Side-chain swaps in a minibinder against EthD

The target was EthD, an ethyl tert-butyl ether degradation protein from Hyphomicrobiales, possibly represented here by a single domain. Its site was a mostly helical surface where nonpolar side chains lay among acidic ones.

Target sequence: MIVRTAFFEGVVRPGNEAAFESLLEDTLIPLWRQFPGAEDVSVLRPTVMDDGAPTYALVLATRYPDLATMDRALSSDIREATREPSNILKSLFDGRVFHVTFNGDDLLAKAG

Starting binder, 66 residues: SNLRELAKEFVKEDKALRARHEKYVKENGGSPEERAKALLDFAKELKAAVKEFLARRAEAQEREAR

This is the structural model for those sequences.
């Protein structure tokens, strides 16, 4: 299976915390739920971090059965709809957003 | 398709809301508290736009499936 992960590496600017959370909960999460062909969409917020770990405001992980399904999602109306809310969200934090696409094995999945 | 047209309309609306918000903040300045409130009001406008888009999208998807 394929997991495309967006890392929002950085910190929310002081004073922007309420707006950052509102945009996340009320604009981006509703759109992210609709990614075509996604088998799972997870919004991950750091809670416990090892010393020296990078700071993340947020991590978004989206699971697909294969690369072709992911590519269709990235070319979709939903992907287009996320662009401006994503740009607005990024403007509220100091950091960068980068993506990594993983080949993954679900070690606890059962066949049938 | 109709879904792509709805997404384009939504993006255009979001850009307009952002431009209006940025103009307001630039022209009025204000205290940190006033800027935070303006930003929350802007987020509320975007919430309404997203709700409308998803409702119209769901309706359009239902028509295309028939």
């Amino acid at each position: 299976m394929i997991v495309r992960t967006a890392f929002f590496e950085g910190v929310v600017r002081p004073g922007n915390e309420a707006a950052f959370e509102s945009l996340l909960e009320d604009t981006l999460i509703p759109l992210w739920r609709q990614f075509p062909g996604a088998e799972d969409v997870s919004v991950l917020r750091p809670t416990v971090m090892d010393d020296g770990a990078p700071t993340y405001a947020l991590v978004l992980a989206t699971r697909y059965p294969d690369l072709a399904t992911m590519d269709r999602a990235l070319s979709s109306d939903i992907r287009e709809a996320t662009r401006e809310p994503s740009n607005i969200l990024k403007s509220l934090f100091d950091g960068r957003v980068f993506h990594v696409t993983f080949n993954g094995d679900d070690l606890l999945a059962k066949a049938g | 398709s109709n879904l792509r047209e709805l997404a384009k309309e939504f993006v255009k609306e979001d850009k307009a809301l952002r431009a209006r918000h940025e103009k307001y903040v630039k022209e009025n300045g204000g205290s940190p508290e006033e800027r935070a409130k303006a930003l929350l009001d802007f987020a509320k406008e975007l919430k309404a736009a997203v709700k409308e888009f998803l409702a119209r999208r769901a309706e359009a998807q239902e028509r295309e499936a028939r």

The binder's first helix ran along target Asp77, Glu80, Ala81 and Glu84, while its second covered target Ala19, Leu23, Leu31 and Ile88. Every structure described here, and every gain, loss or lack of change, was computed rather than measured. Each variant was made from the running best, initially the starting design, and compared with it.

The swap p.Leu54Tyr replaced a second-helix leucine that rested against target Pro30 and Leu31. Predicted affinity fell sharply. The model could not place the binder with confidence, so there were no new contacts to inspect. The tyrosine ring may have been too large or too polar for the space leucine had filled.

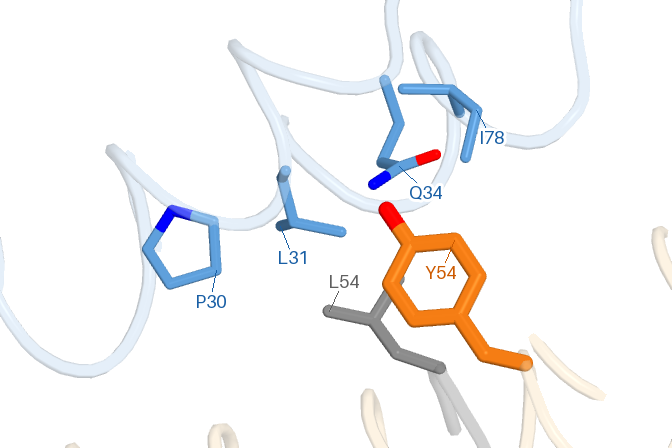
The swap p.Leu54Tyr, with the old side chain in gray, the new one in orange, and target Pro30, Leu31, Gln34 and Ile78 in blue. Dashes in these pictures mark polar contacts in a single prediction; only those that persist from model to model count as bonds in the text.

In the first helix, p.Arg18Tyr changed an arginine that formed a salt bridge with target Glu84 and lay against target Ile88. The swap was predicted to be neutral and was not kept. Tyrosine gave up the salt bridge but still met Ile88, suggesting that a ring on this nonpolar surface could serve about as well as the charged side chain.

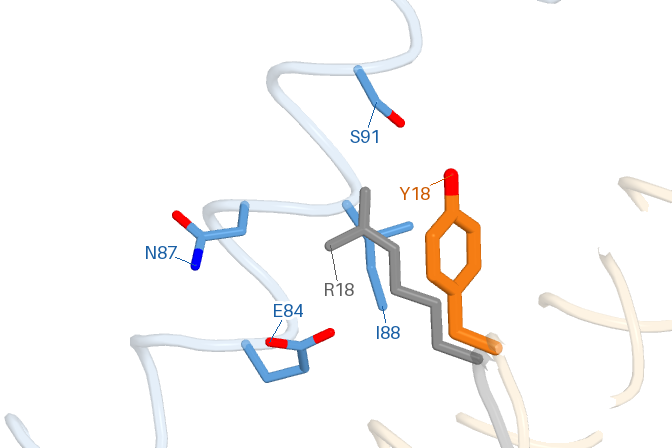
The swap p.Arg18Tyr beside target Glu84, Asn87, Ile88 and Ser91.

The variant p.Lys47Glu/p.Arg57Thr altered two basic residues of the second helix. Binder Lys47 had touched target Asp26, and binder Arg57 had lain against target Ile78 while forming a salt bridge with target Asp77. The pair was computed to be highly unfavorable. No reliable binding arrangement emerged. Removing positive charge, and adding negative charge, opposite these aspartates was a plausible cause, though the swaps' effects could not be separated.

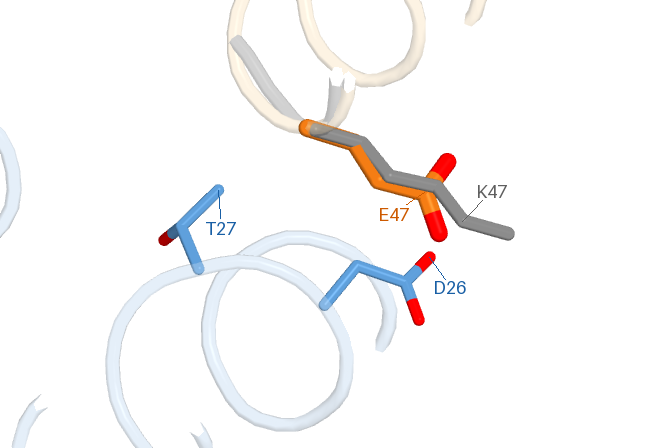
The swap p.Lys47Glu near target Asp26 and Thr27, with the variant laid onto the earlier design's pose.

The variant p.Ala7Lys/p.Arg18Lys put two lysines in the first helix, where Ala7 had sat against target Asp77 and Glu80, and Arg18 against target Glu84 and Ile88. It was much less likely to bind, by the model. Binder Lys7 kept alanine's partners, but Lys18 only grazed Glu84, and binder Arg4 lost its hydrogen bond to the target backbone. Binder Asp14 now lay close to the like-charged Glu84, so repulsion may have contributed.

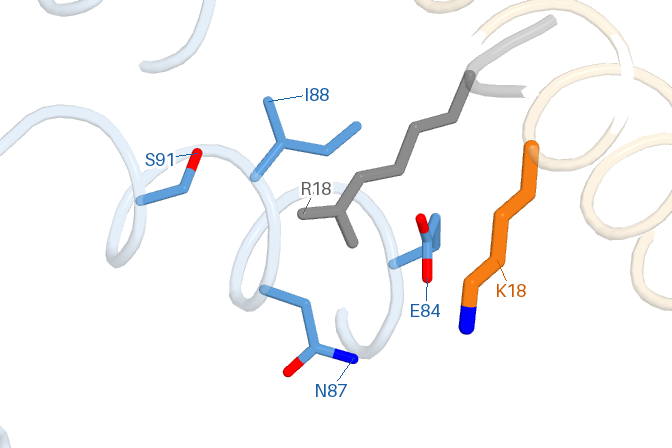
The swap p.Arg18Lys with target Glu84, Asn87, Ile88 and Ser91.

The swap p.Asp14Ala shortened a first-helix residue that touched target Glu84. Predicted affinity rose, and this variant became the running best. Alanine still touched Glu84, and the other contacts were unchanged. The likely gain came from removing a negative charge beside another one, perhaps helped by alanine's strong preference for helices.

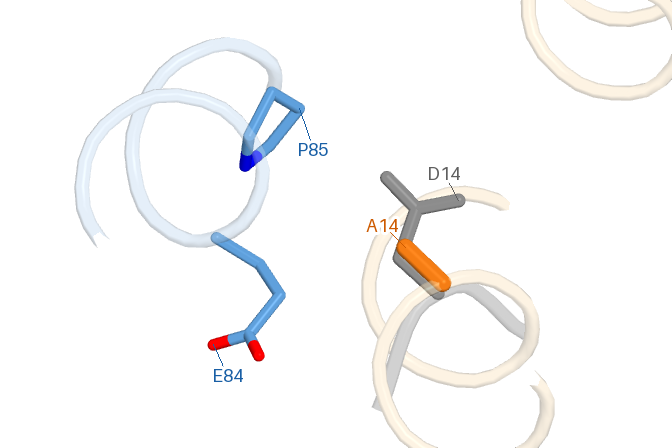
The swap p.Asp14Ala opposite target Glu84 and Pro85.

With Ala14 carried forward in the binder, p.Arg57Val replaced the arginine that reached target Asp77 and Ile78. The swap was predicted to be deleterious. Valine made no lasting contact with the target, presumably being too short. Binder Arg4 took up a salt bridge with Asp77 in place of its backbone hydrogen bond, which apparently did not make up the loss.

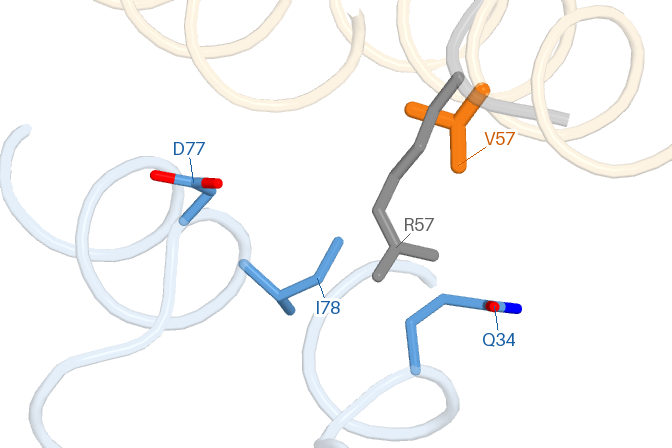
The swap p.Arg57Val with target Gln34, Asp77 and Ile78.

The variant p.Arg4Phe/p.Ala36Ile changed both helices. Binder Arg4 had hydrogen-bonded to the backbone of target Ser75, while binder Ala36 had just brushed target Gly15. The pair was predicted to be harmless, and the running best stood. Phenylalanine lay against target Ser76 and Asp77, and isoleucine made fuller contact with Gly15. The added packing may have roughly balanced the lost hydrogen bond.

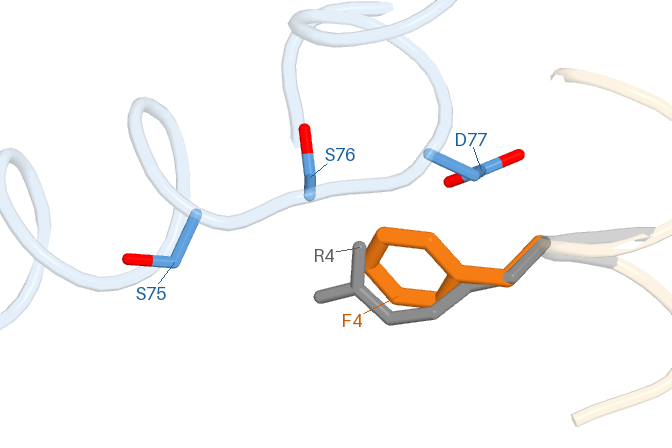
The swap p.Arg4Phe beside target Ser75, Ser76 and Asp77.

In p.Arg18Leu/p.Leu40Val, the old first-helix arginine had met target Glu84 and Ile88, and the old second-helix leucine had covered target Ala18 and Ala19. The combination was computed to be unfavorable. Binder Leu18 retained only Ile88, and Val40 only Ala19. Either shorter side chain could have been responsible. Since tyrosine had been tolerated at binder position 18, the missing salt bridge alone was a doubtful explanation.

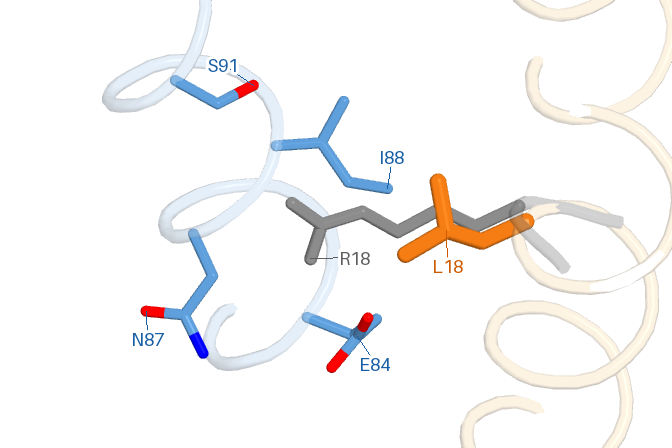
The swap p.Arg18Leu near target Glu84, Asn87, Ile88 and Ser91.

The swap p.Arg57Lys exchanged one basic residue for another at the position contacting target Asp77 and Ile78. Predicted affinity fell steeply. Lysine still touched Ile78, but it hydrogen-bonded to target Gln34 and made no salt bridge with Asp77. Positive charge alone seemed insufficient, and arginine's longer reach and flat guanidinium group probably suited the carboxylate better.

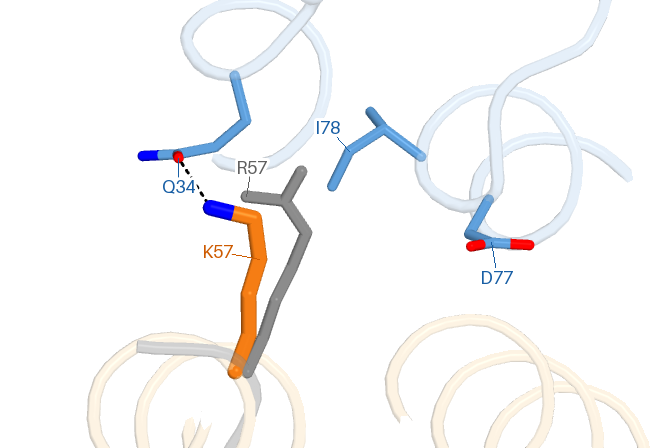
The swap p.Arg57Lys among target Gln34, Asp77 and Ile78.

The variant p.Leu40Phe/p.Phe53Leu traded two nonpolar residues of the second helix. Binder Leu40 had covered target Ala18 and Ala19, and binder Phe53 had spanned target Leu31 and Ala81. The result was less likely to bind, by the model. The new phenylalanine only skimmed target Ser22, and the new leucine scarcely reached Leu31 and Ala81. With overall composition unchanged, a looser fit at one or both positions was the likely cause.

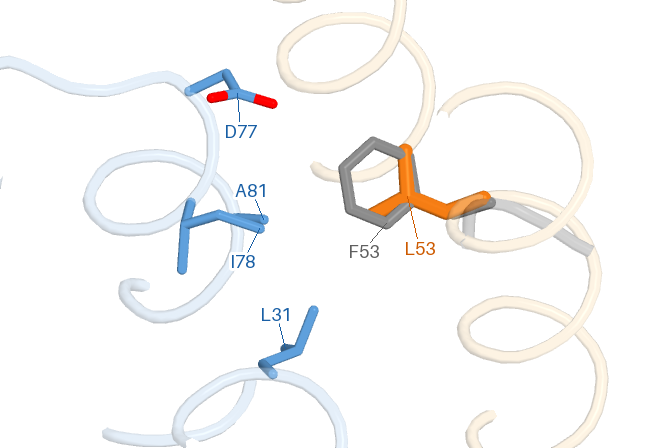
The swap p.Phe53Leu with target Leu31, Asp77, Ile78 and Ala81.

The swap p.Leu39Pro replaced a second-helix leucine nestled among target Asn16, Ala19 and Leu92. It was predicted to be very harmful. Of those partners, proline kept only Leu92. Besides covering less surface, it lacks the backbone amide hydrogen used in helical bonding, so it may also have distorted the helix.

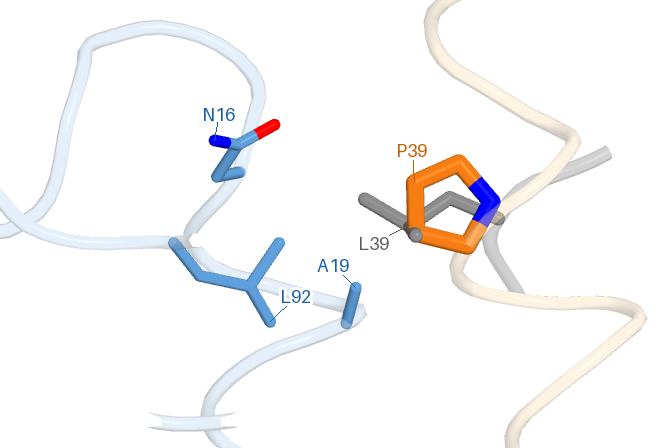
The swap p.Leu39Pro near target Asn16, Ala19 and Leu92.

Farther along that helix, p.Arg57Pro changed the partner of target Asp77 and Ile78. This was computed to be strongly unfavorable. Proline held no stable contact with the target. The first helix was affected too, as binder Leu3 left Asp77 and binder Ala7 left target Glu80. A disturbed helix may have compounded the loss of the salt bridge.

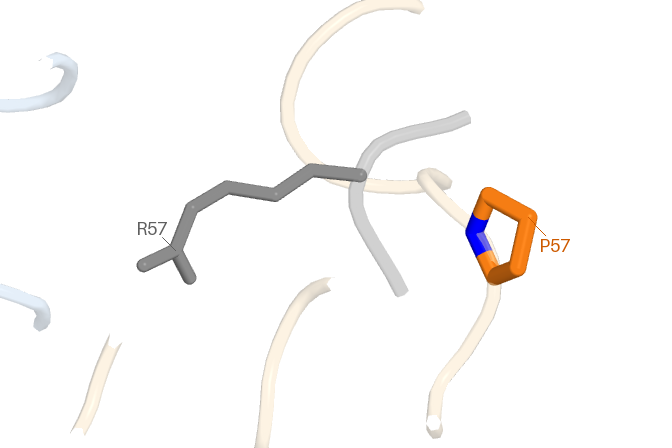
The swap p.Arg57Pro, with the old binder laid onto the new pose.

The variant p.Phe10Asn/p.Val11Tyr altered neighbors in the first helix. Binder Phe10 had rested on target Ala81 and Pro85, and binder Val11 on target Glu80 and Ala81. Predicted affinity fell by a wide margin. Asparagine hardly met Ala81, and tyrosine made only glancing contact with target Glu80 and Glu84. The pair probably left this small nonpolar patch poorly covered, although neither swap was examined alone.

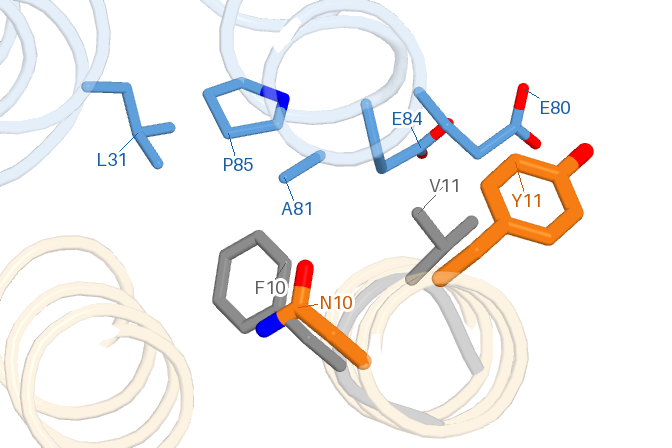
The swaps p.Phe10Asn/p.Val11Tyr with target Leu31, Glu80, Ala81, Glu84 and Pro85.

The swap p.Arg4Tyr replaced the first-helix arginine that hydrogen-bonded to the backbone of target Ser75. Predicted affinity stayed about level, and the swap was not kept. Tyrosine lay along target Ser76, Asp77 and Glu80 and hydrogen-bonded to Glu80. Binder Ala7 gained target Ala81, while binder Leu40 lost target Ala19. As with phenylalanine, the new contacts seemed worth about as much as the old.

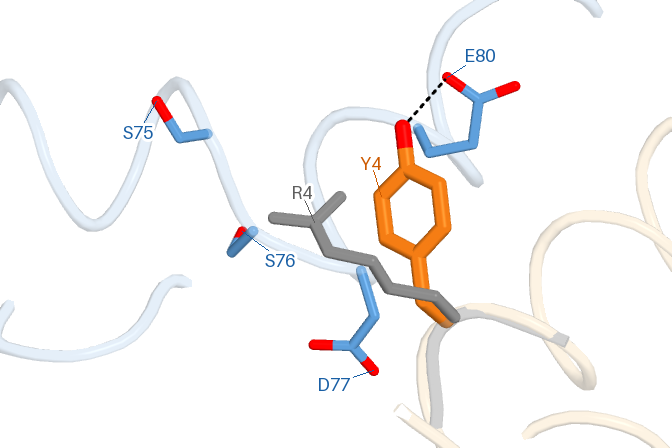
The swap p.Arg4Tyr beside target Ser75, Ser76, Asp77 and Glu80.

With p.Arg57Asn, a small amide took the place of the arginine that met target Asp77 and Ile78. The variant was far less likely to bind, by the model. Asparagine only brushed Ile78, and binder Arg4 lost its hydrogen bond to target Ser75. Polarity without length or charge appeared to be a poor substitute.

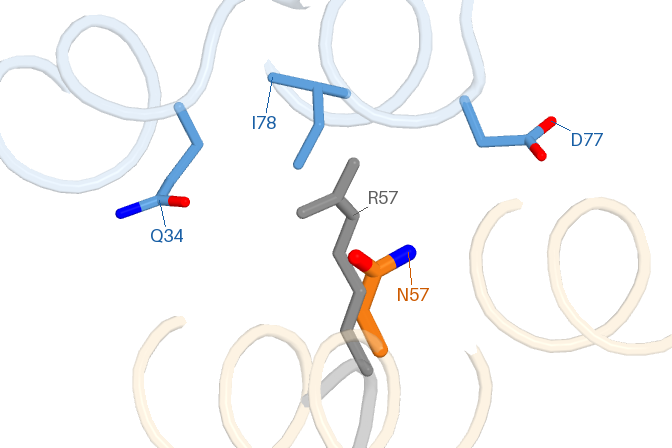
The swap p.Arg57Asn near target Gln34, Asp77 and Ile78.

The variant p.Leu3Thr/p.Leu40Phe changed a first-helix leucine touching target Asp77 and a second-helix leucine touching target Ala18 and Ala19. It was predicted to be neutral and was not carried forward. Threonine stayed against Asp77, and phenylalanine settled on target Ala18 and Ser22. This hinted that p.Phe53Leu had caused the earlier loss when paired with p.Leu40Phe, though binder Phe40 sat differently here and threonine might have masked a cost.

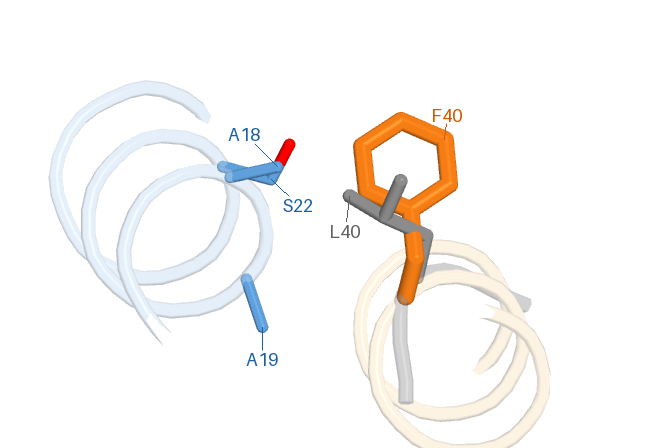
The swap p.Leu40Phe with target Ala18, Ala19 and Ser22.

The swap p.Arg57Tyr put an aromatic ring where arginine had engaged target Asp77 and Ile78. It was predicted to be harmful. Tyrosine touched both residues but could not form the salt bridge, so packing alone seemed inadequate. Binder Arg4 paired with Asp77 instead, as it had in the valine variant, which may explain why these two swaps cost less than the others at this position.

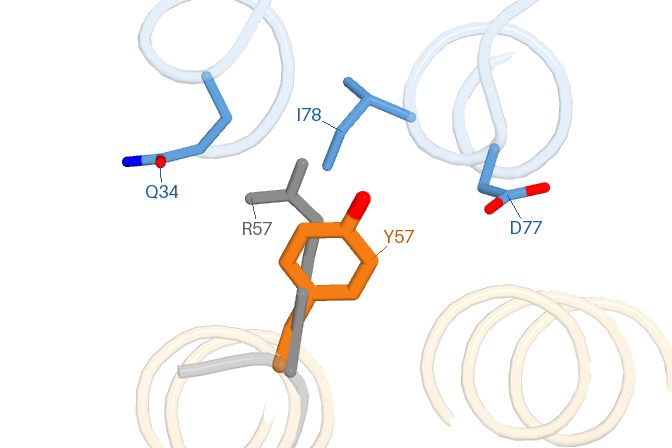
The swap p.Arg57Tyr beside target Gln34, Asp77 and Ile78.

In p.Ala14Gly/p.Lys47His, the old first-helix alanine had touched target Glu84, and the old second-helix lysine had touched target Asp26. The pair was predicted to be strongly deleterious. Glycine scarcely reached Glu84, while histidine stayed on Asp26 and hydrogen-bonded to its backbone. Glycine may have loosened the helix, and a mostly uncharged histidine may have offered the aspartate less attraction, but their shares could not be told apart.

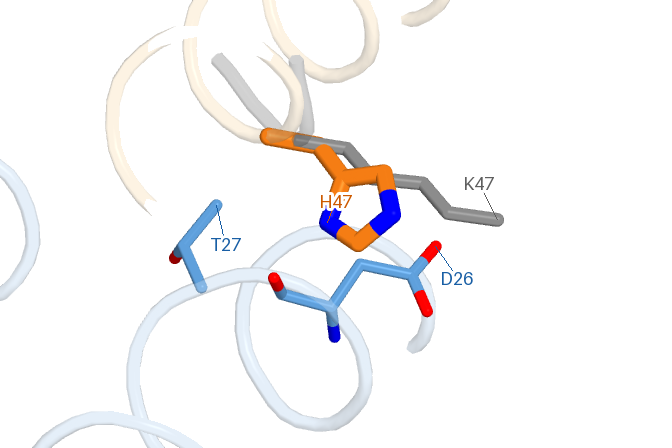
The swap p.Lys47His near target Asp26 and Thr27.

The variant p.Leu3Thr/p.Arg4Met changed the start of the first helix, where Leu3 had touched target Asp77 and Arg4 had hydrogen-bonded to the backbone of target Ser75. It was predicted to be beneficial and became the running best. Threonine now hydrogen-bonded to Asp77, and methionine stretched across target Ser76, Asp77 and Glu80. Binder Ala7 gained target Ala81, while binder Leu40 lost target Ala19. Threonine had not made that bond next to arginine, so the flexible methionine may have let it settle differently, though neither swap could be credited alone.

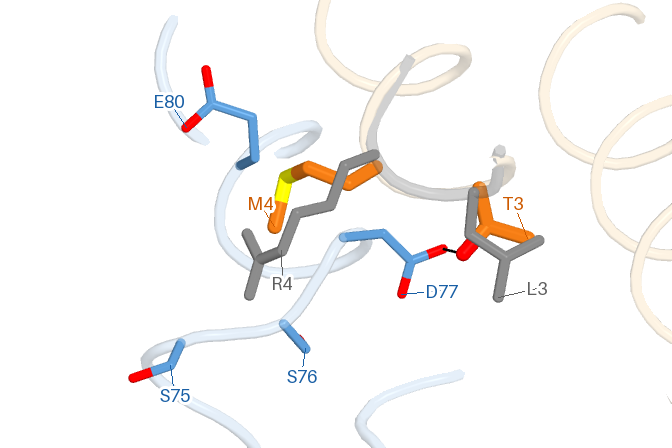
The swaps p.Leu3Thr/p.Arg4Met with target Ser75, Ser76, Asp77 and Glu80.

The best design overall carried p.Leu3Thr/p.Arg4Met/p.Asp14Ala. It was more likely to bind than the starting design, by the model, and its interface was predicted with confidence.

Final binder sequence: SNTMELAKEFVKEAKALRARHEKYVKENGGSPEERAKALLDFAKELKAAVKEFLARRAEAQEREAR

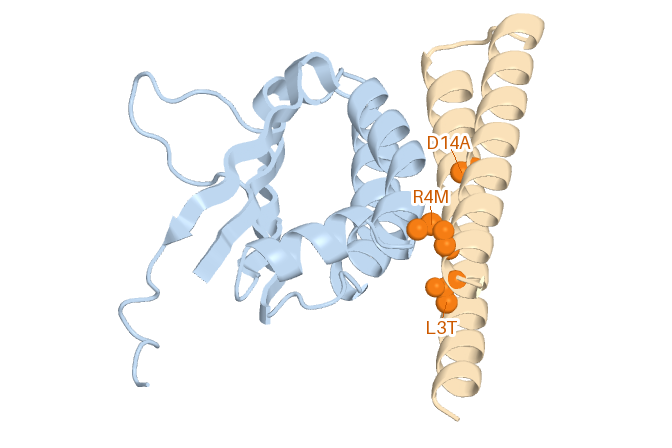
The whole final complex, with the target in pale blue, the binder in pale orange, and side chains that differ from the start as orange spheres.

Against this target, the predictions favored a closely fitted nonpolar face bordered by residues compatible with acidic neighbors. Binder Phe10 and Phe53 covered target Ala81, Pro85 and Leu31 between them, binder Val50 and Leu54 flanked target Leu31, and binder Leu39 met target Ala19 and Leu92. Binder Phe42 and Leu46 lay on target Ile88, although they, like Val50, were never varied.

Around that face, the clearest predicted preference was for arginine at binder position 57, opposite target Asp77, where even lysine did not substitute. Alanine was favored over aspartate at binder position 14, facing target Glu84. Binder Lys47 formed a salt bridge with target Asp26 in the final design and seemed worth keeping, on the evidence of paired swaps. Binder position 18 accepted arginine or tyrosine, and position 4 tolerated several large side chains, doing best as methionine together with Thr3.

The predictions argued against acidic residues facing the target's carboxylates, proline within the second helix, and tyrosine at binder position 54. Less certainly, because those swaps came in pairs, they also disfavored glycine at binder position 14 and smaller side chains in place of binder Phe10 and Phe53.